Designing a minibinder against carbamoyl-phosphate synthase

The target is carbamoyl-phosphate synthase (glutamine-hydrolyzing).

Target sequence: MAALDLGIKTNTPRNFARRGIRCHVLPASTTFEQIAELNPHGVFLSNGPGDPATADHVVALTREVLGAGIPLFGICFGNQILGRALGLPTYKMVFGHRGINIPVVDHATGRVAVTAQNHGFALQGEAGQSFATPFGPAVVSHTCANDGVVEGVKLVDGRAFSVQYHPEAAAGPHDAEYLFDQFVELMAGEGR

Starting binder sequence: GIYEELFEYLIENGIVKYKKDENGNILGLVDENGDDENTLDFYIQLLKQIKDKKYRKALLEMVKYMYDDDDEELIKELIKVYEELEAKDAQ

Structure prediction before any mutation:
């Protein structure tokens, strides 16, 4: 697996290592050619600081990964990058989401998880409506129960997905670490 | 993982509960005082109610992990309270 270091936290490679995944941590300046040479089973877009509107290189790289059909998972900043790659604009939030007590709806199940988040920018979008991308149809998969802010996006075919929150730090009632397991299954070809 | 265990501990000990609407939809966590804001005071009240050292440390590390270096003053104050509680328990 290739992980783009956008500001990656050490707990993220440990989460993959616990699942038997070797994580090649690469700089944000990495080219698609360099990623392709690793023959990665998947690409991970990490958390990171800053305005996603200024990350054109990483957005372009993400589109090349998606075009190659490589499985992709993003968290936090990585969610914003995936959303931009799928054609969603970003905006600066008035107050942002910062804390350990932020409820998020998973629209596939209708379930709510209490999540941990730290972001001042968000993707523009609405749940329930698929939208076209060059990589197939996509949906807003998750939103904040309090204010409707986009909290996750995915390709309908399941090969790329992301969440804005930190799945390793969610309160529940459902285990949000299932997203790491979902990505491991996708890379193994067991999930869609 | 340790954070799932932490929240199970908080719920089981009545430190927090799930806030729900009339239809049973979860709206977040709420402490015994009805506080549900993501503030320094909220984290301090949780720390003070945690008696298990494993979970007190886990809460501190979770908040440090979440805030990273975005709010150094919040983290600094939270560490100060944590250290005071640990010192008190060592007596």
């Amino acid at each position: 697996m290739a992980a783009l270091d956008l500001g990656i936290k050490t707990n993220t490679p440990r989460n993959f290592a616990r699942r038997g995944i070797r994580c090649h941590v690469l700089p944000a300046s990495t080219t698609f050619e360099q990623i392709a040479e690793l023959n990665p089973h998947g690409v991970f877009l990490s958390n990171g600081p800053g305005d996603p509107a200024t990350a054109d290189h990483v957005v372009a790289l993400t589109r090349e990964v998606l075009g190659a059909g490589i499985p992709l998972f993003g968290i936090c900043f990585g969610n914003q990058i995936l959303g931009r790659a799928l054609g969603l604009p970003t905006y600066k939030m008035v107050f942002g989401h910062r804390g350990i007590n932020i409820p998020v709806v998973d629209h596939a199940t209708g379930r709510v998880a209490v999540t941990a988040q730290n972001h001042g920018f968000a993707l523009q979008g609405e749940a329930g409506q698929s939208f076209a991308t060059p990589f197939g149809p996509a949906v807003v998969s998750h939103t904040c129960a309090n204010d409707g802010v986009v909290e996750g996006v995915k390709l309908v075919d399941g090969r790329a997905f992301s969440v804005q929150y930190h799945p390793e730090a969610a309160a529940g009632p459902h285990d949000a670490e299932y997203l790491f397991d979902q990505f491991v299954e996708l890379m193994a070809g067991e999930g869609r | 993982g340790i954070y799932e265990e932490l929240f199970e501990y908080l719920i089981e000990n009545g430190i927090v509960k799930y806030k729900k609407d009339e239809n049973g939809n979860i709206l977040g966590l709420v402490d015994e005082n009805g506080d549900d804001e993501n503030t320094l005071d909220f984290y301090i009240q949780l720390l003070k109610q945690i008696k298990d050292k494993k979970y007190r440390k886990a809460l501190l590390e979770m908040v440090k992990y979440m805030y990273d270096d975005d709010d150094e003053e919040l983290i600094k104050e939270l560490i100060k309270v944590y250290e005071e509680l640990e010192a008190k328990d060592a007596q």

All structures here are computer models, and every effect on binding is predicted from them rather than measured.

1. The binder's Y43, in helix 2, rests against target I100 and hydrogen-bonds to its backbone. Would a mutant with Y to K at position 43 bind more weakly than the starting design, or more strongly? Prediction: Far more weakly, most likely. No reliable bound arrangement emerges, perhaps because lysine puts a charge where a ring covered a nonpolar side chain. The starting design remains the current lead.

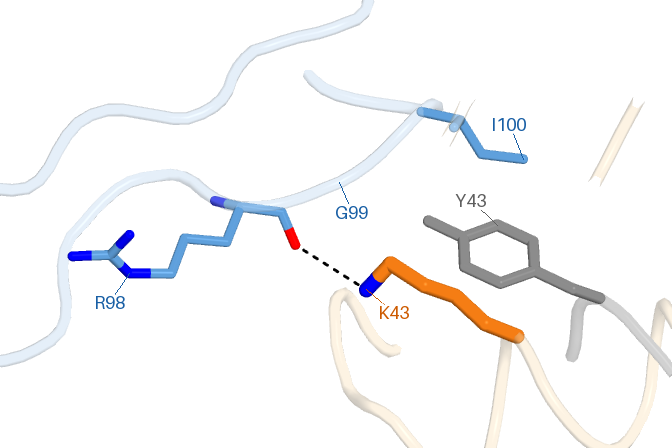
Y to K at position 43 beside target R98, G99 and I100, with the old side chain gray, the new one orange and target residues blue. The close-ups each come from a single predicted structure, whose polar contacts are dashed; the text goes by what most predictions agree on, which may be fewer bonds.

2. In binder helix 3, V63 also touches target I100. Is V to F at position 63 worth making? Prediction: Probably not; binding is expected to fall. The mutant cannot be placed with confidence, which suggests too little room for a ring. Valine stays.

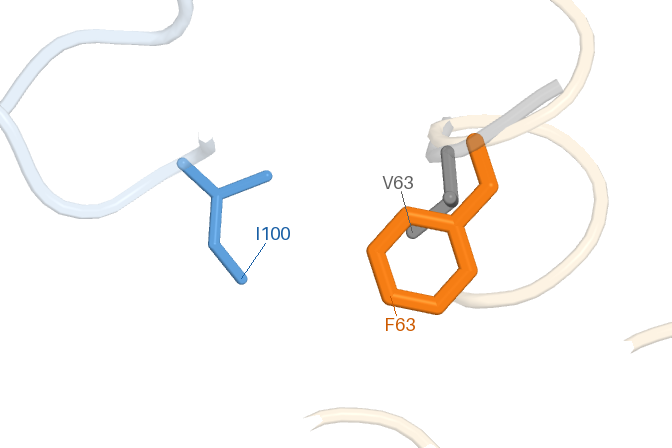
V to F at position 63, with target I100.

3. The binder's L46, in helix 2, has no lasting contact with the target. What happens with L to F at position 46? Prediction: Binding probably deteriorates. The modelled complex becomes uncertain, and direct contacts do not explain why. The change is dropped.

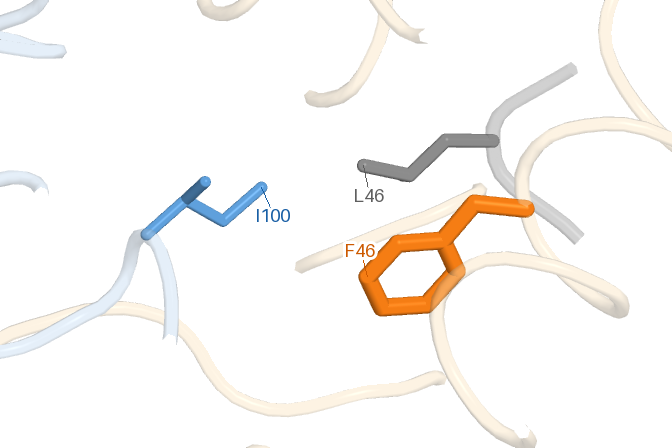
L to F at position 46, with target I100.

4. Binder loop residue I26 lies against target V112 and P173, while L27 in strand 2 grazes target P103 and N146. With I to E at position 26 and L to M at position 27, is binding tightened or loosened? Prediction: Loosened, by the look of it. No convincing placement is found. Glutamate may suit that nonpolar patch poorly, though either change could be responsible. Neither is kept.

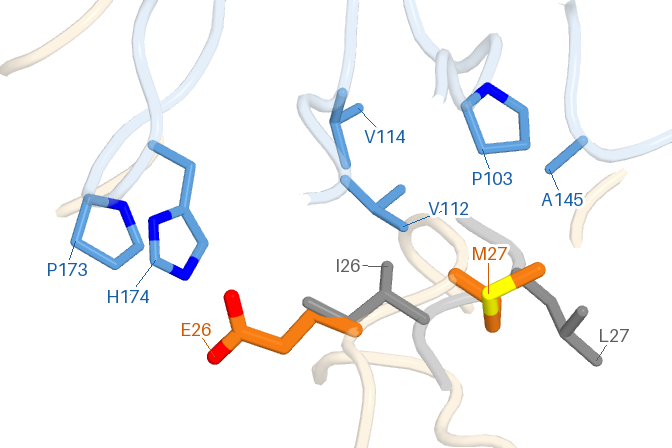
I to E at position 26 and L to M at position 27, with target P103, V112, V114 and P173.

5. The binder's D70, in a loop, hydrogen-bonds to target N118. Does D to Q at position 70 improve the fit? Prediction: No, binding looks about the same. Glutamine touches N118 without the hydrogen bond, and binder F7 loses contact with target I100. That bond seems replaceable, but the current lead keeps aspartate.

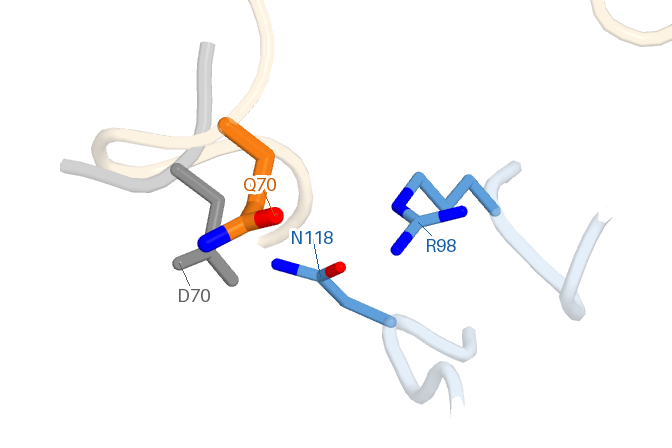
D to Q at position 70, with target R98 and N118.

6. In binder helix 1, F7 meets target I100 and A171; binder I26 covers target V112 and P173. Would F to A at position 7 with I to M at position 26 weaken or strengthen binding? Prediction: Weaken it, most likely. The binder's placement becomes doubtful. Removing the ring may leave a gap, although the methionine's effect cannot be separated out. Both changes are discarded.

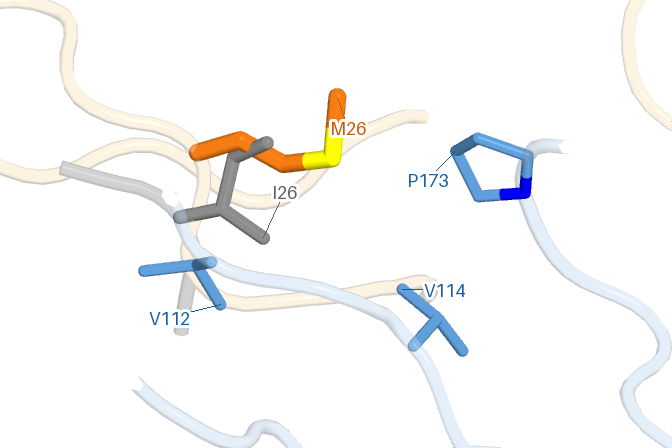
I to M at position 26, with target V112, V114 and P173.

7. The binder's F7 touches target I100 and A171, and its M62, in helix 3, also reaches I100. Are F to Y at position 7 and M to L at position 62 worthwhile? Prediction: Probably, yes; a gain in binding is expected. Y7 hydrogen-bonds to the I100 backbone and lies against target A170 and A171, while L62 still touches I100. Binder Y65 gains a hydrogen bond to target H166, though it and binder Y18 lose some packing. The added hydroxyl plausibly helps, but the credit belongs to the pair. This mutant becomes the current lead.

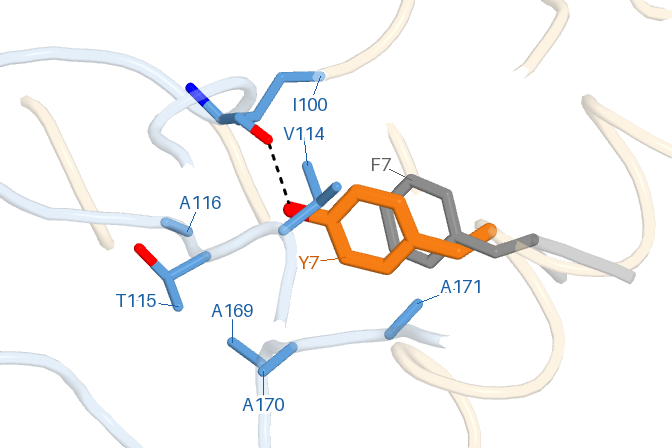
F to Y at position 7, with target residues including I100, A170 and A171.

8. In binder helix 3, L59 only brushes target I100. What happens when the binder carries L to W at position 59? Prediction: Binding probably deteriorates sharply. Tryptophan does settle against I100, but binder N38 loses its hydrogen bond to the target N101 backbone, despite gaining another to that residue, and binder Y7 leaves target A170. The bulky ring may displace its neighbours. Leucine stays.

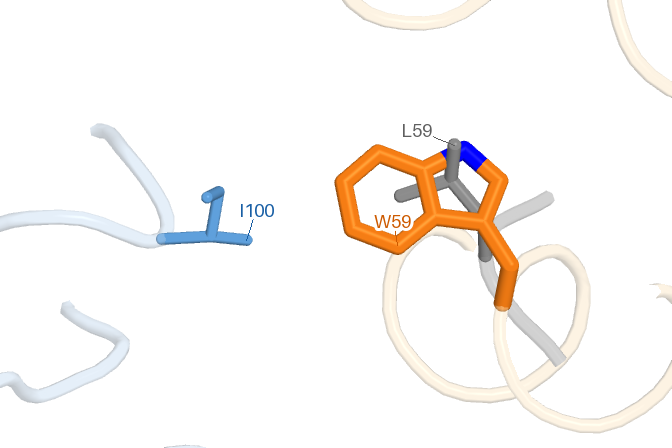
L to W at position 59, with target I100.

9. The binder's E8, in helix 1, makes no consistent target contact. Does E to D at position 8 tighten or loosen binding? Prediction: Seemingly neither. Aspartate keeps the charge and likewise finds no steady partner, which probably explains the indifference. The current lead is unchanged.

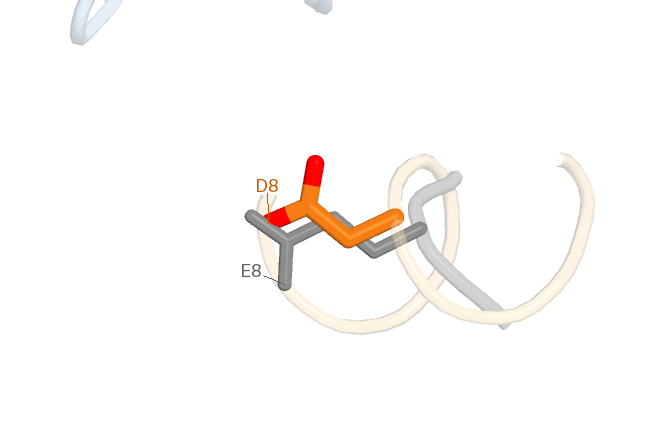
E to D at position 8, with no target residue near enough to draw.

10. In binder strand 2, L29 touches target N101 and V114, and its backbone bonds to N101. In helix 3, Y65 contacts and hydrogen-bonds to target K9 and H166. Do L to F at position 29 and Y to N at position 65 improve complementarity? Prediction: No, modelled binding worsens. F29 keeps leucine's contacts and adds target I100, but N65 scarcely reaches K9 or H166. Losing the tyrosine may be the cost, though neither change is isolated. Both are dropped.

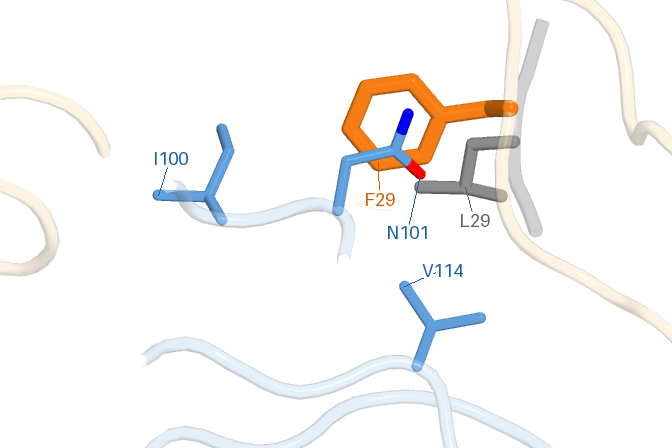
L to F at position 29, with target I100, N101 and V114.

11. Binder loop residue D36 hydrogen-bonds through its backbone to target N101. Would D to N at position 36 make binding weaker or stronger? Prediction: Stronger, most likely. That bond persists, while binder Y65 loses its backbone bond to target K9. The contacts do not explain the gain, although shedding a negative charge might help. N36 joins the current lead.

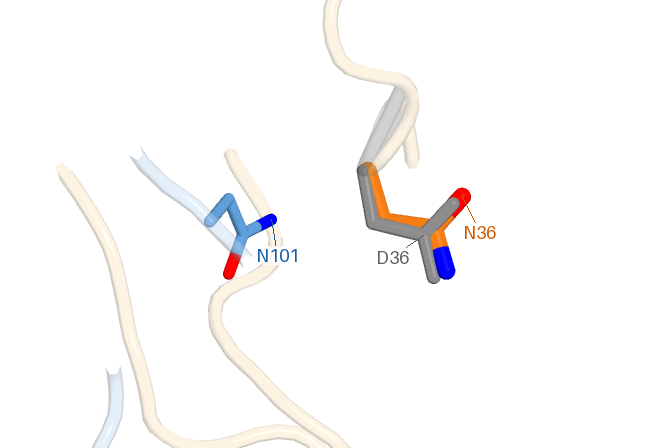
D to N at position 36, with target N101.

12. The binder's G28, in strand 2, skims target N101, P103 and V114. Is G to L at position 28 worth it? Prediction: Probably not; binding is expected to fall steeply. Leucine itself only grazes N101 and V114, while binder Y7 and Y18 lose touch with target A170 and V114, respectively. The strand may need glycine's small size or backbone freedom. Glycine stays.

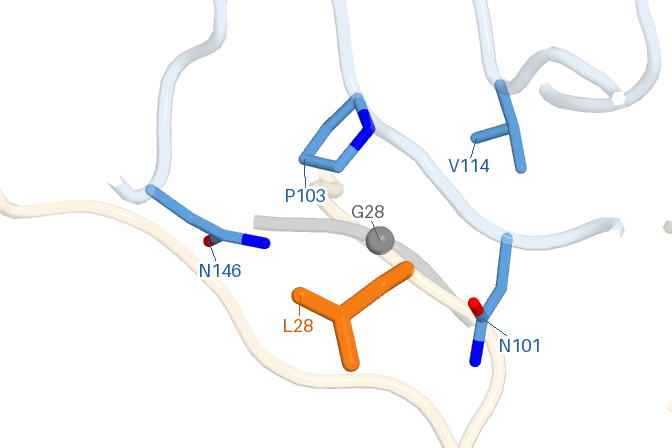
G to L at position 28, with target N101, P103, V114 and N146.

13. In binder helix 3, M66 nestles against target A116, Q117 and H166, and its backbone bonds to target N118. What does M to I at position 66 do? Prediction: Binding probably improves. Isoleucine keeps all but the Q117 contact, and binder Y65 regains its backbone bond to target K9. A less flexible, branched side chain may seat the helix better. I66 enters the current lead.

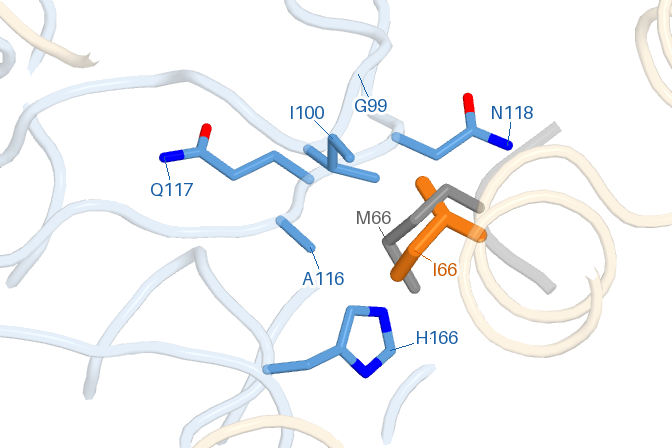
M to I at position 66, with target A116, Q117, N118 and H166.

14. Binder L29 contacts target N101 and V114, while Y67 in helix 3 lies along target R98 and G99 and bonds to the R98 backbone. With L to M at position 29 and Y to T at position 67, is binding tightened or loosened? Prediction: Greatly loosened, by the look of it. M29 preserves leucine's contacts, but T67 merely brushes target N118. A new salt bridge from binder D68 to target R98 does not compensate. The missing ring is the likelier cause, though untested alone. Neither change is kept.

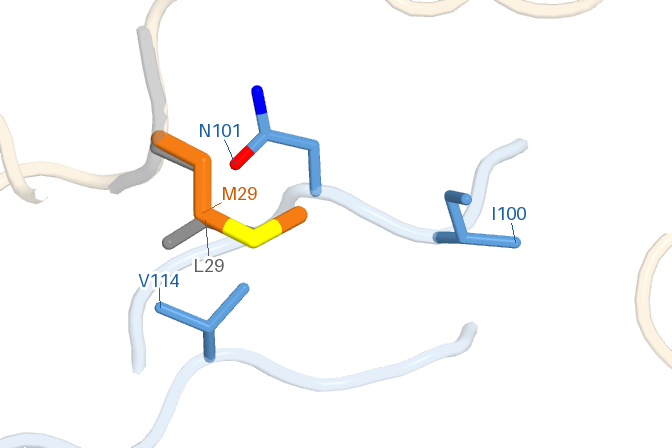
L to M at position 29, with target I100, N101 and V114.

15. The binder's Y65 now sits against target K9, H166 and E168, hydrogen-bonding to K9 and E168. Does Y to E at position 65 improve the fit? Prediction: No, computed binding worsens. Glutamate retains only a faint contact with K9. It lacks the ring's broad surface and may be repelled by E168. Tyrosine stays.

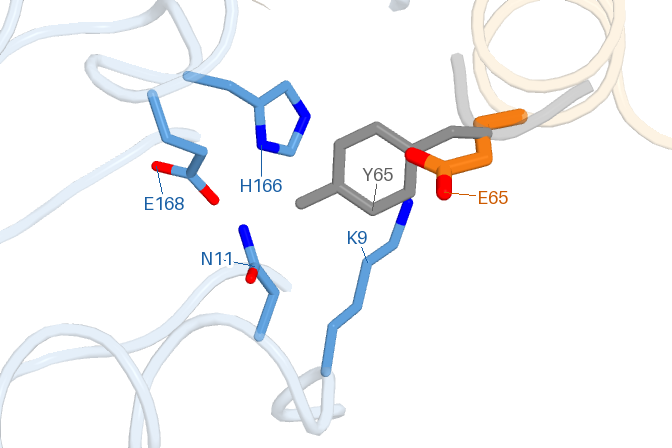
Y to E at position 65, with target K9, N11, H166 and E168.

16. In binder strand 2, L27 lightly touches target P103, A145 and N146. Would L to F at position 27 give weaker or stronger binding than the current lead? Prediction: Weaker, most likely. The ring makes fuller contact with A145 and N146, but binder Y43 loses its bond to the target I100 backbone, perhaps because the binder shifts. Leucine stays.

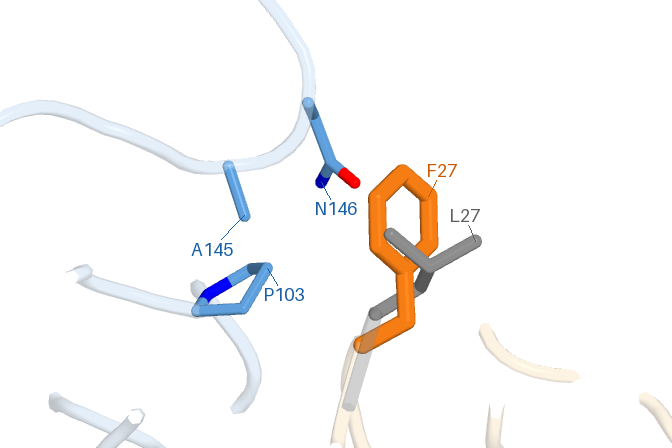
L to F at position 27, with target P103, A145 and N146.

The best design carries F to Y at position 7, D to N at position 36, M to L at position 62 and M to I at position 66. Its interface is modelled with confidence, and it is predicted to bind far better than the start.

Final binder sequence: GIYEELYEYLIENGIVKYKKDENGNILGLVDENGDNENTLDFYIQLLKQIKDKKYRKALLELVKYIYDDDDEELIKELIKVYEELEAKDAQ

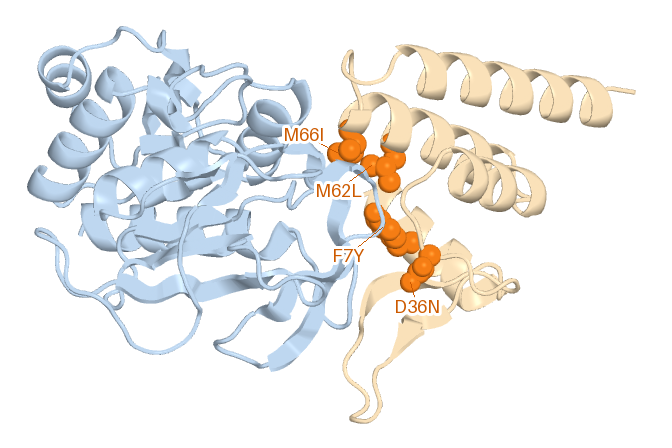
The final complex, with the target pale blue, the binder pale orange and side chains that differ from the start as orange spheres.

The predictions favor a binder that surrounds the target loop at I100 and N101. Binder Y7, N38 and Y43 offer side-chain hydrogen bonds to that loop's backbone, L29 and N36 bond to N101 through their own backbones, and L62 supplies nonpolar contact with I100. In helix 3, they favor tyrosines at 65 and 67, facing target H166 and R98, with a branched nonpolar isoleucine between them. Isoleucine at 26 appears to suit target V112.

They disfavor extra bulk at binder positions 27, 28, 46, 59 and 63, even where it adds contact, along with lysine at 43 and glutamate at 65. Paired changes also caution, less directly, against glutamate at 26 and removing the rings at 7 and 67.